# Designing an antibody Fv against a fruit fly La domain

A lysine, with its long hydrocarbon stem and charged tip, offers a binder two kinds of chemistry in one side chain. One sits on a helix of our target, the HTH La-type RNA-binding domain of the La protein homolog from Drosophila melanogaster. The binder is an antibody Fv. All structures and outcomes here are computed predictions, untested by experiment.

Target sequence: AGGFTKQERAIIRQVEYYFGDANLNRDKFLREQIGKNEDGWVPLSVLVTFKRLASLSTDLSEIVAALNKSEEGLVEISEDKLSLRRHPERPIPE

Starting design: VH: QVELVQSGAEVKKPGESLKISCKGSGYNFTDDFIGWVRQAPGKGLEWMGIIFPENSDTRYSPSFQGQVTISADKSISTAYLQWSSLKASDTAMYYCATGEDDVYRYDYWGQGTLVTVSS VL: DIALTQPASVSGSPGQSITISCTGTSSDIGLMDLVSWYQQHPGKAPKLMIYDASKRPSGVSNRFSGSKSGNTASLTISGLQAEDEADYYCSSPDSTNNSLVFGGGTKLTVL

The two are predicted to dock like this:
């Protein structure tokens, strides 16, 4: 049984904030990144430049490990573990 | 109005220690970051590292790891760049900088601190 | 590792347009969306002119524009003026080293 460290919880909360309804309604840059491809993938290399996530971690493996513990189901990790997206079953608000 | 004010110019000899400062105002210093950029005379910009004052998380360019210390005192909204033993090759202008949205976009820069290290 | 290559110098006459290139390695193509451009006059701190490859901060003249194609970012200055004479630096994140990389800089001369 794995627990969450404080660091892991913070990472999860921050990433889920980015892809949450409130942020996506106002985050023009992230919406542009999502729109660069049909499937909505955003590279982790882009996301780790965001000020608040960068302050928590820029280690992609740490971020992926934390997100794999999330039970919210909002954010999907790509097969190569280099990109994230909002799950297609959770549509982005208008 | 974000403002970064750096300490004054320094003239030092090789082997001396030095700590220069960058004081931030007009924004929430604790929730933000400070980057440090070096510019040797007549040369280009070189990124040295970044600090996140809330938790003192500090990251260095590979070229500067072990060469300098970046620190902050969030109670007075101030970041520092420090050498334990200066070399002549440390002669340069040193800038602190911060930004609005991401950690590698520097919207606001200090005025620079010229450090001259000579015999 | 990312390396950003800029021409050492460019020149133009008042009223003309000029373009400064910034070319990264092929492995960093995705990071070229995050290129910033800085203007630096002698003795002054750098000033952010373009971020996210093509966006201008508030207060920067629309004579400055940025674009990206493949692994090359470009800064274009239209209607060149004497005050545009300065050094110009591109920058891009290097996610492998958790760092920022600057190009070597381009000196713009207005003739």
């Amino acid at each position: 049984a794995g627990g969450f460290t404080k660091q892991e919880r913070a990472i999860i909360r921050q990433v889920e904030y980015y892809f949450g309804d409130a942020n996506l309604n106002r985050d023009k840059f992230l919406r542009e990144q999502i729109g660069k491809n049909e499937d909505g993938w955003v590279p982790l290399s882009v996301l780790v430049t965001f000020k608040r996530l960068a302050s928590l971690s820029t280690d992609l493996s740490e971020i992926v490990a934390a997100l794999n513990k999330s039970e919210e189901g909002l954010v999907e990790i790509s097969e190569d573990k280099l990109s994230l997206r909002r799950h297609p079953e959770r549509p982005i608000p208008e | 109005q974000v403002e970064l004010v750096q300490s004054g110019a320094e003239v030092k000899k090789p082997g001396e220690s030095l700590k220069i400062s960058c004081k931030g105002s007009g924004y929430n210093f604790t929730d933000d970051f400070i980057g440090w950029v070096r510019q040797a005379p007549g040369k280009g910009l070189e990124w040295m590292g970044i600090i996140f004052p809330e938790n003192s998380d500090t990251r260095y360019s590979p070229s500067f790891q072990g060469q300098v210390t970046i620190s902050a005192d969030k109670s007075i909204s101030t970041a520092y760049l420090q050498w334990s033993s200066l070399k002549a090759s440390d002669t340069a202008m040193y800038y602190c900088a911060t930004g609005e949205d991401d950690v590698y976009r520097y919207d606001y820069w200090g005025q620079g601190t010229l450090v001259t290290v000579s015999s | 590792d990312i390396a950003l290559t800029q021409p050492a110098s460019v020149s133009g006459s008042p009223g003309q347009s000029i373009t400064i290139s910034c070319t990264g390695t092929s492995s960093d193509i995705g990071l070229m969306d995050l290129v910033s451009w800085y203007q630096q006059h002698p003795g002054k701190a750098p000033k952010l002119m373009i971020y996210d490859a093509s966006k201008r901060p508030s207060g920067v003249s629309n004579r400055f524009s940025g674009s990206k194609s493949g692994n090359t970012a470009s800064l274009t200055i239209s209607g060149l003026q004497a005050e545009d004479e300065a050094d110009y630096y591109c920058s891009s994140p290097d996610s492998t080293n958790n760092s920022l990389v600057f190009g070597g800089g381009t000196k713009l001369t207005v003739l």

Heavy-chain residues carry the prefix H:, light-chain residues carry L:, and target residues have no prefix. Numbering runs sequentially along each chain rather than following an antibody scheme. The starting design has no reliably predicted position on the target.

## Round 1: H:p.Tyr104Phe

The edit H:p.Tyr104Phe, in CDR-H3, is predicted to be neutral, leaving the design as poor as before. It removes the hydroxyl and keeps the aromatic ring. Neither version docks convincingly, so there are no contacts to compare, and we keep the starting design.

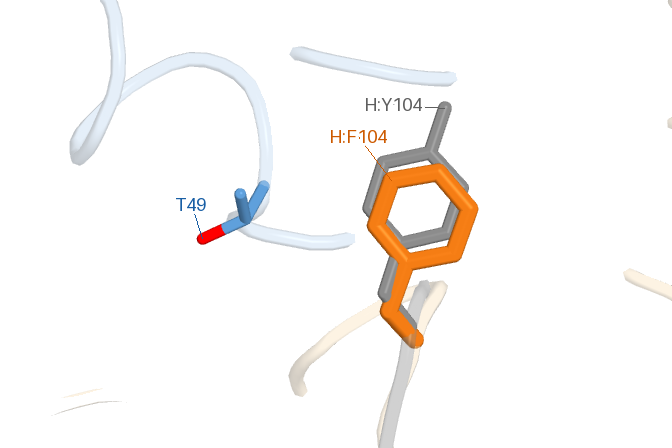
H:p.Tyr104Phe, with the old side chain in gray, the new one in orange and target Thr49 in blue. These views use one predicted model apiece and draw its polar contacts as dashes; the text goes by what most predictions agree on, which may be fewer bonds.

## Round 2: H:p.Val103Leu

With H:p.Val103Leu, next door in CDR-H3, predicted affinity stays equally poor. Leucine adds a carbon and moves the branch point away from the backbone, but the placement of the Fv remains uncertain. Valine stays.

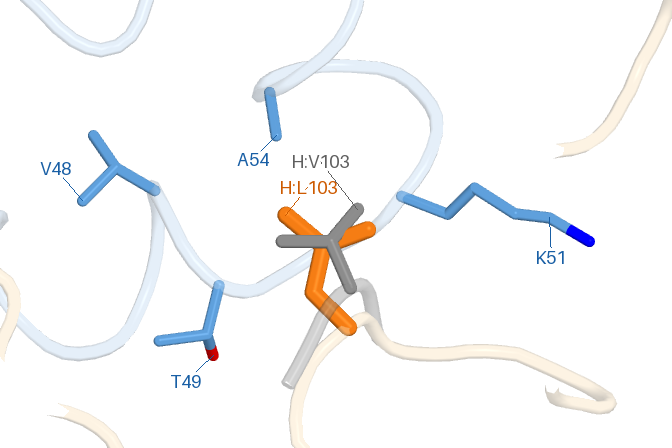
H:p.Val103Leu with target Val48, Thr49, Lys51 and Ala54.

## Round 3: H:p.Phe52Ser

In CDR-H2, H:p.Phe52Ser brings no predicted gain or loss. Exchanging a large ring for a small polar group still yields no dependable complex, and the edit is dropped. A tie between two such poor designs says little about whether the ring is useful.

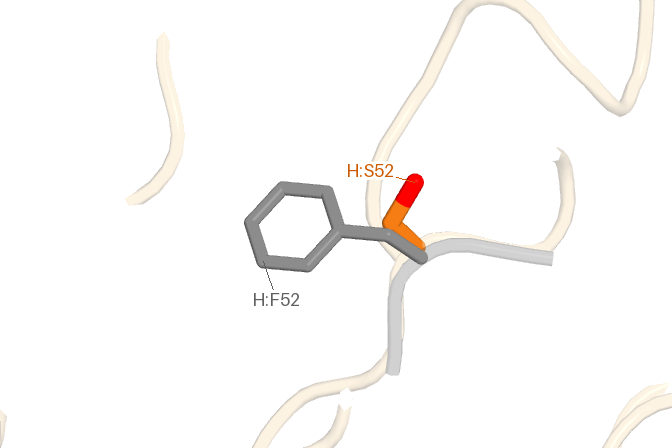
H:p.Phe52Ser, with the old binder laid onto the new pose and no target residue near enough to draw.

## Round 4: H:p.Pro93Thr

The CDR-L3 edit L:p.Pro93Thr leaves predicted affinity as poor as at the start. Threonine lifts proline's restraint on the backbone and adds a hydroxyl, yet no credible binding mode emerges. The starting sequence remains the best design so far.

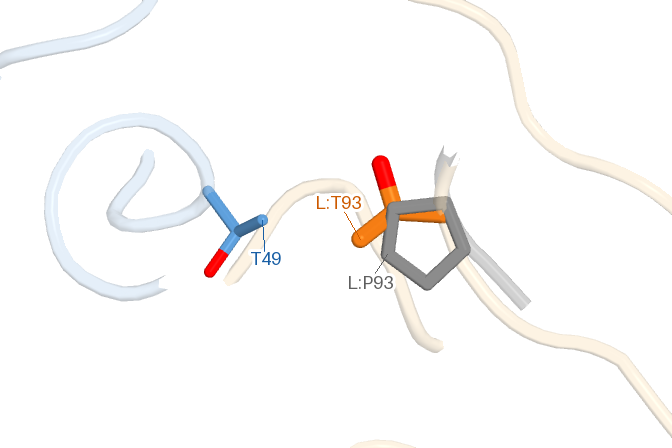
L:p.Pro93Thr with target Thr49.

## Round 5: H:p.Val103Ile

With H:p.Val103Ile, predicted affinity rises sharply. The valine design had no settled position, but now H:Ile103 forms a backbone-to-backbone hydrogen bond with Thr49 and nestles against Thr49, Lys51 and Ala54.

Valine and leucine have the same backbone groups, so the difference presumably lies in side-chain shape. Isoleucine branches at the beta carbon like valine, which favors an extended backbone, and has the extra carbon of leucine. This spot may need both features. The edit is carried forward.

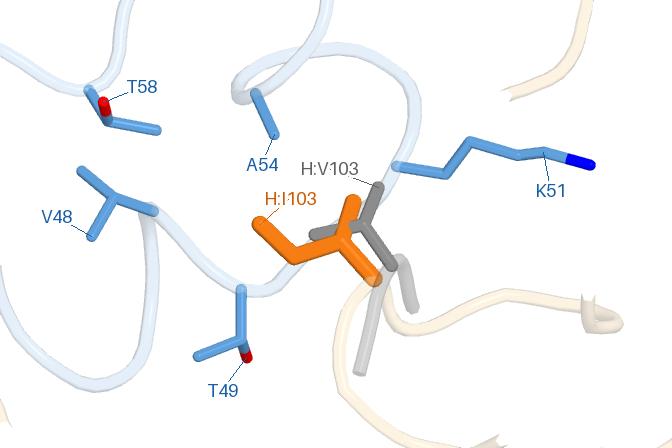
H:p.Val103Ile among target Val48, Thr49, Lys51, Ala54 and Thr58.

## Round 6: L:p.Asn98Leu

A large predicted loss follows L:p.Asn98Leu in CDR-L3. The asparagine only grazes Thr58, yet with leucine the whole Fv can no longer be placed reliably. So faint a contact does not explain the effect, though the polar amide may help shape the loop. Asparagine is retained.

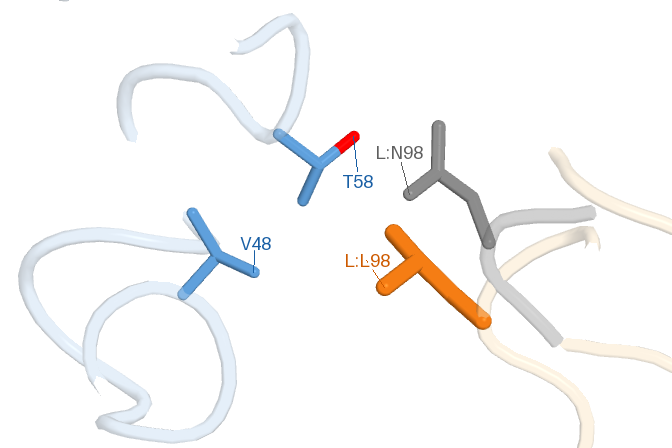
L:p.Asn98Leu with target Val48 and Thr58.

## Round 7: H:p.Tyr104Gln

The edit H:p.Tyr104Gln is predicted to be strongly deleterious. In the best design so far, this CDR-H3 tyrosine rests against Thr49, whereas the glutamine variant has no trustworthy docking. A flexible amide probably cannot replace the broad, rigid surface of a ring. We keep tyrosine.

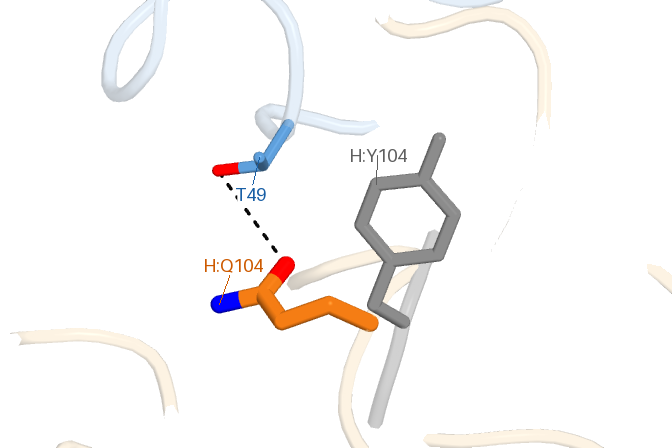
H:p.Tyr104Gln with target Thr49.

## Round 8: H:p.Asp102Asn

A large predicted gain comes with H:p.Asp102Asn in CDR-H3. Aspartate simply leans on Thr49. Asparagine keeps that contact and adds hydrogen bonds to the threonine's backbone and side chain. Elsewhere, L:Leu31 replaces L:Leu34 against Val46, and the backbone of H:Glu100 loses its hydrogen bond to Lys51.

The two side chains are nearly the same size, but the amide is uncharged and can donate hydrogen bonds. That likely suits a position facing a backbone carbonyl, which a carboxylate cannot satisfy. This becomes the best design so far.

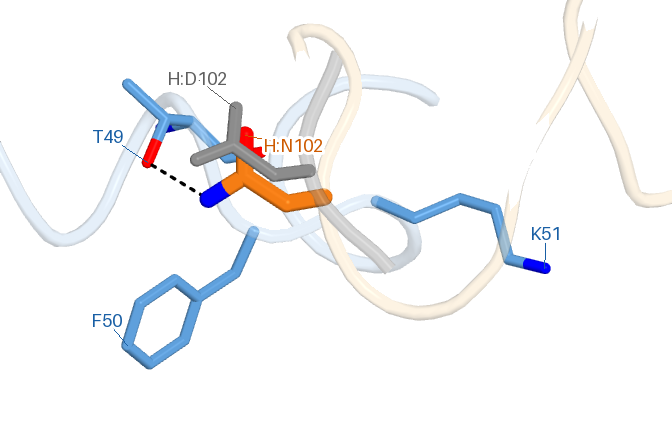
H:p.Asp102Asn beside target Thr49, Phe50 and Lys51.

## Round 9: H:p.Asp57Lys

Predicted affinity hardly moves with H:p.Asp57Lys, a charge reversal in CDR-H2. Aspartate has no persistent partner on the target, while lysine reaches the backbone of Leu56 with a hydrogen bond. The H:Asp31 backbone also bonds to Arg52, H:Ile103 gains packing against Lys51, L:Pro93 meets Thr49, and L:Lys68 moves clear of the similarly charged Lys36.

These changes look favorable and do not account for the tie. Perhaps ordering a flexible lysine costs what its bond returns. The edit is not kept.

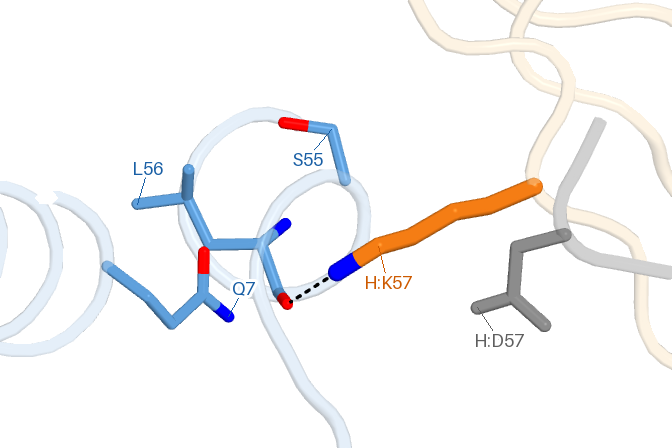
H:p.Asp57Lys with target Gln7, Ser55 and Leu56.

## Round 10: H:p.Glu100Tyr

In CDR-H3, H:p.Glu100Tyr is predicted to be slightly beneficial. Glutamate only brushes Lys51, and tyrosine makes no lasting target contact, although L:Pro93 now lies against Thr49. The benefit is probably indirect, perhaps through loop shape or the removal of a charge beside H:Asp101. Tyrosine joins the best design so far.

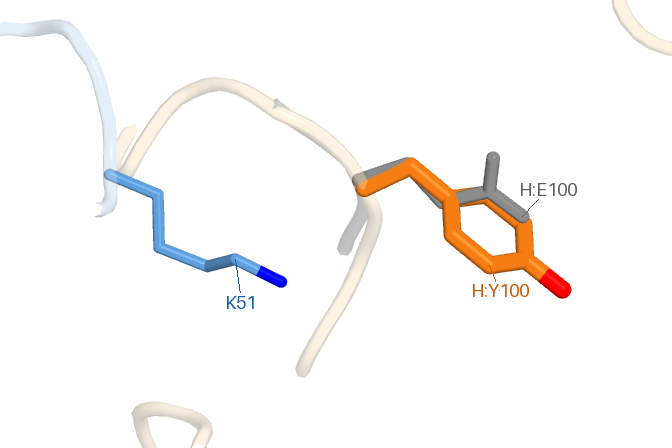
H:p.Glu100Tyr with target Lys51.

## Round 11: H:p.Phe33Glu

With H:p.Phe33Glu in CDR-H1, predicted affinity falls steeply. The phenylalanine lies against Lys51, and glutamate replaces that packing with a salt bridge. New hydrogen bonds link the H:Gly99 backbone to Lys51 and L:Asp28 to Ser45, while L:Asp33 closes on Lys36 and L:Lys68 draws away from it. However, H:Asn102 loses its hydrogen bonds to Thr49.

Lys51 already has an acidic partner in H:Asp32, so another carboxylate may be worth much less than a ring that can cover the lysine's stem. Phenylalanine stays.

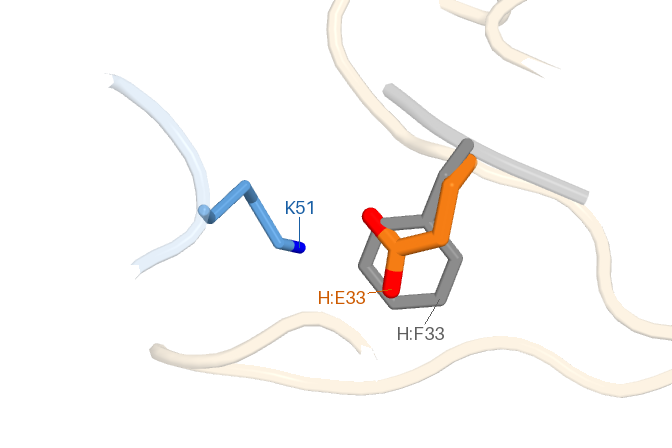
H:p.Phe33Glu beside target Lys51.

## Round 12: H:p.Phe33Trp

At the same position, H:p.Phe33Trp gives a predicted loss. Tryptophan preserves the packing against Lys51, hydrogen bonds to its backbone and spreads onto Ala54 and Ser55. H:Arg59 also meets Thr58, and the bonds from H:Gly99 to Lys51 and L:Asp28 to Ser45 appear again. Meanwhile, H:Phe52 loses its contact with Ala54.

The larger ring may be taking surface that its neighbor covers better, so extra contacts need not mean a better fit. The edit is set aside.

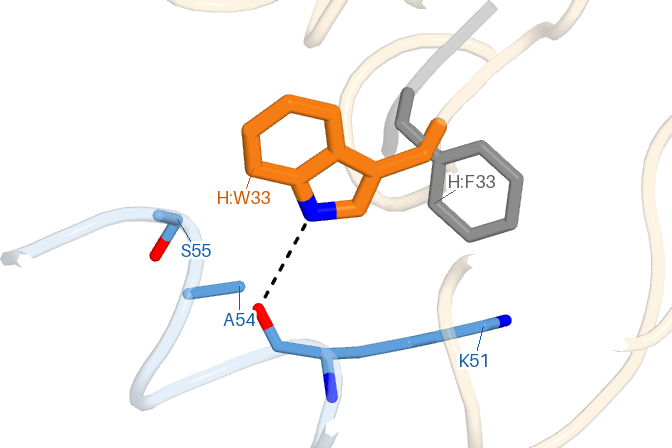
H:p.Phe33Trp with target Lys51, Ala54 and Ser55.

## Round 13: H:p.Asp32Asn

The CDR-H1 edit H:p.Asp32Asn is predicted to be roughly neutral. The salt bridge to Lys51 becomes a hydrogen bond. The H:Tyr100 backbone also bonds to Lys51, L:Asp28 bonds to Ser45 and L:Asp33 presses against Lys36, while H:Asn102 releases the Thr49 backbone.

A neutral polar partner for the lysine seems adequate here, though the other shifts may mask a cost. We continue with aspartate.

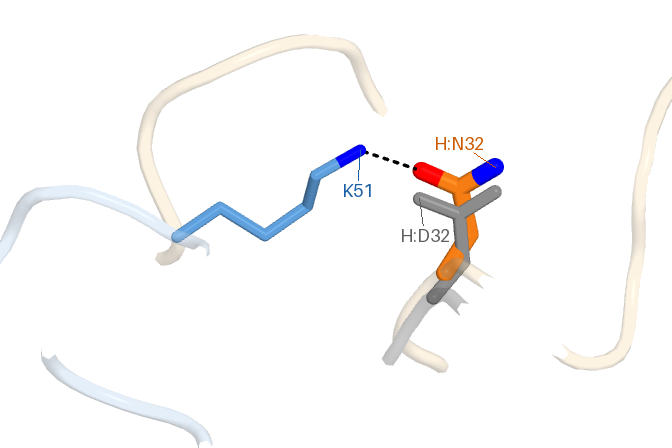
H:p.Asp32Asn beside target Lys51.

## Round 14: L:p.Leu31Val

In CDR-L1, L:p.Leu31Val leaves predicted affinity about level. Leucine touches Val46. The shorter valine gives that up, and its backbone hydrogen bonds to Lys36, as does that of L:Gly30. L:Met32 settles against Ser45 and the H:Gly99 backbone bonds to Lys51, but Thr49 loses its hydrogen bonds with H:Asn102 and its contact with L:Pro93.

This looks like an even trade, suggesting that other contacts can make up for the H:Asn102 bonds. Leucine is retained.

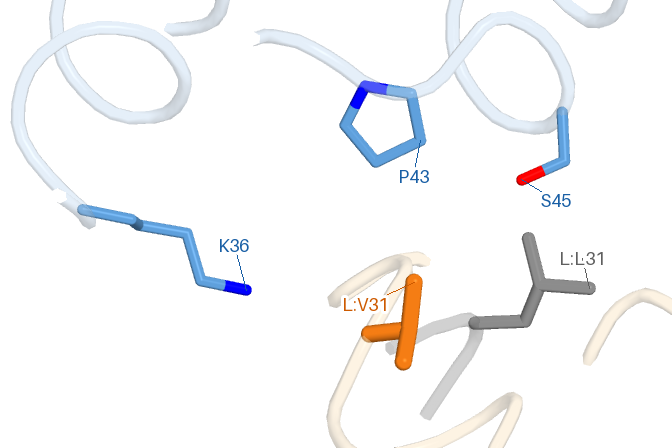
L:p.Leu31Val with target Lys36, Pro43 and Ser45, the old binder laid onto the new pose.

## Round 15: H:p.Asp101Glu

No appreciable predicted change accompanies H:p.Asp101Glu in CDR-H3. Either residue makes the same backbone-to-backbone hydrogen bond with Lys51, and the other contacts hold. A main-chain interaction is plausibly indifferent to an extra methylene in the side chain. The best design so far stands.

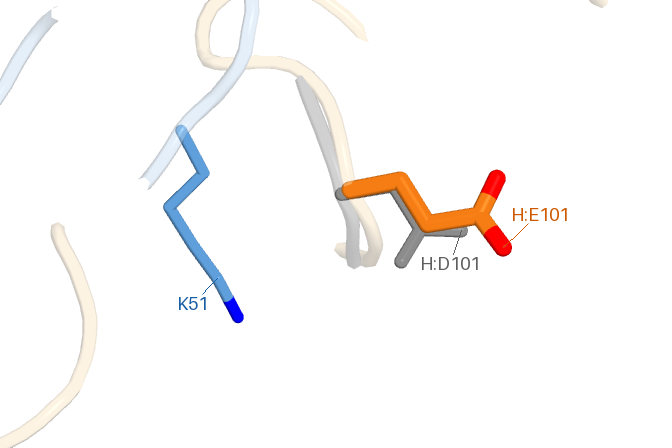
H:p.Asp101Glu with target Lys51.

## Round 16: H:p.Asn102Met

Predicted affinity falls with H:p.Asn102Met. Asparagine sits against Thr49 and hydrogen bonds to it, whereas methionine lies against Phe29 and Phe50. The H:Tyr100 backbone gains a bond to Lys51, L:Asp28 bonds to Ser45, and L:Asp33 gains packing against Lys36.

Methionine is usually a good companion for aromatic rings, but it shares with aspartate the lack of a side-chain hydrogen bond donor. That may be why both trail asparagine, which stays.

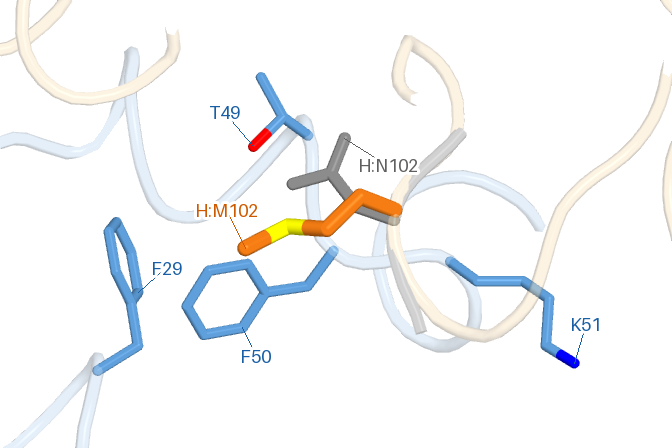
H:p.Asn102Met among target Phe29, Thr49, Phe50 and Lys51.

## Round 17: L:p.Leu31Phe

The edit L:p.Leu31Phe is predicted to be deleterious. Where leucine contacts Val46, the ring rests on Pro43 and Ser45. L:Met32 meets Ser45, H:Arg59 meets Thr58, the H:Gly99 backbone bonds to Lys51, and L:Lys68 leaves the vicinity of Lys36. H:Asn102 loses its hydrogen bonds to Thr49.

The valine variant loses those bonds too without a predicted penalty, so they cannot be the whole explanation. The bulkier ring may shift the interface without the compensating backbone bonds to Lys36. The edit is discarded.

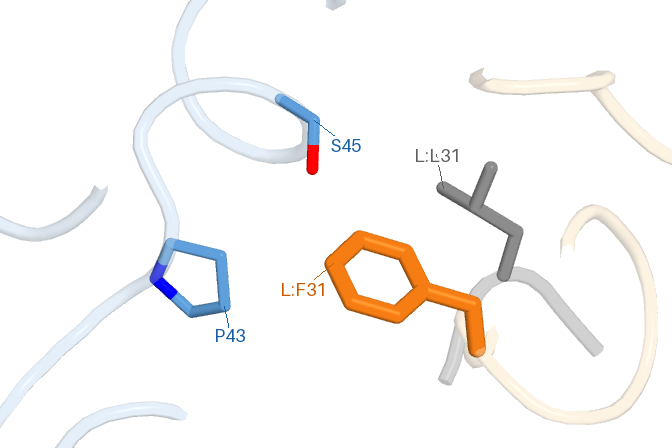
L:p.Leu31Phe with target Pro43 and Ser45, the old binder laid onto the new pose.

## The final design

The best design overall comes from round 10 and carries H:p.Val103Ile, H:p.Asp102Asn and H:p.Glu100Tyr. Its predicted affinity is far above that of the start, and its interface is modelled with confidence.

Final sequence: VH: QVELVQSGAEVKKPGESLKISCKGSGYNFTDDFIGWVRQAPGKGLEWMGIIFPENSDTRYSPSFQGQVTISADKSISTAYLQWSSLKASDTAMYYCATGYDNIYRYDYWGQGTLVTVSS VL: DIALTQPASVSGSPGQSITISCTGTSSDIGLMDLVSWYQQHPGKAPKLMIYDASKRPSGVSNRFSGSKSGNTASLTISGLQAEDEADYYCSSPDSTNNSLVFGGGTKLTVL

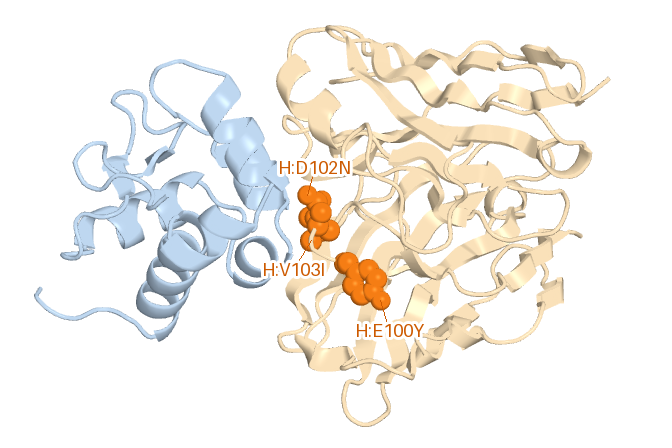
The whole final complex, with the target in pale blue, the binder in pale orange and side chains that differ from the start as orange spheres.

## What this target wants from a binder

The predictions favor a CDR-H3 fitted closely to Thr49 and Lys51. They prefer isoleucine at H:103, a small neutral amide at H:102 and tyrosine over glutamine at H:104. H:101 works through its backbone and accepts either acid, while tyrosine at H:100 helps slightly without a steady contact. Around Lys51, they favor phenylalanine at H:33 and a polar partner, aspartate or asparagine, at H:32.

Further out, asparagine at L:98, which hydrogen bonds to Thr58 in the final model, is worth preserving, and L:31 accepts leucine or valine. H:Phe52 covers Ala54 and Ser55, H:Arg59 bonds to the Ala54 backbone, L:Asp33 engages Gln33 and Lys36, and L:Leu34 and L:Asp52 flank Phe29, though no round establishes what these contacts are worth.

The predictions argue against valine or leucine at H:103, aspartate or methionine at H:102, glutamine at H:104, glutamate or tryptophan at H:33, leucine at L:98 and phenylalanine at L:31. On this surface, they reward small adjustments of shape and hydrogen bonding more than a bigger ring or an added salt bridge.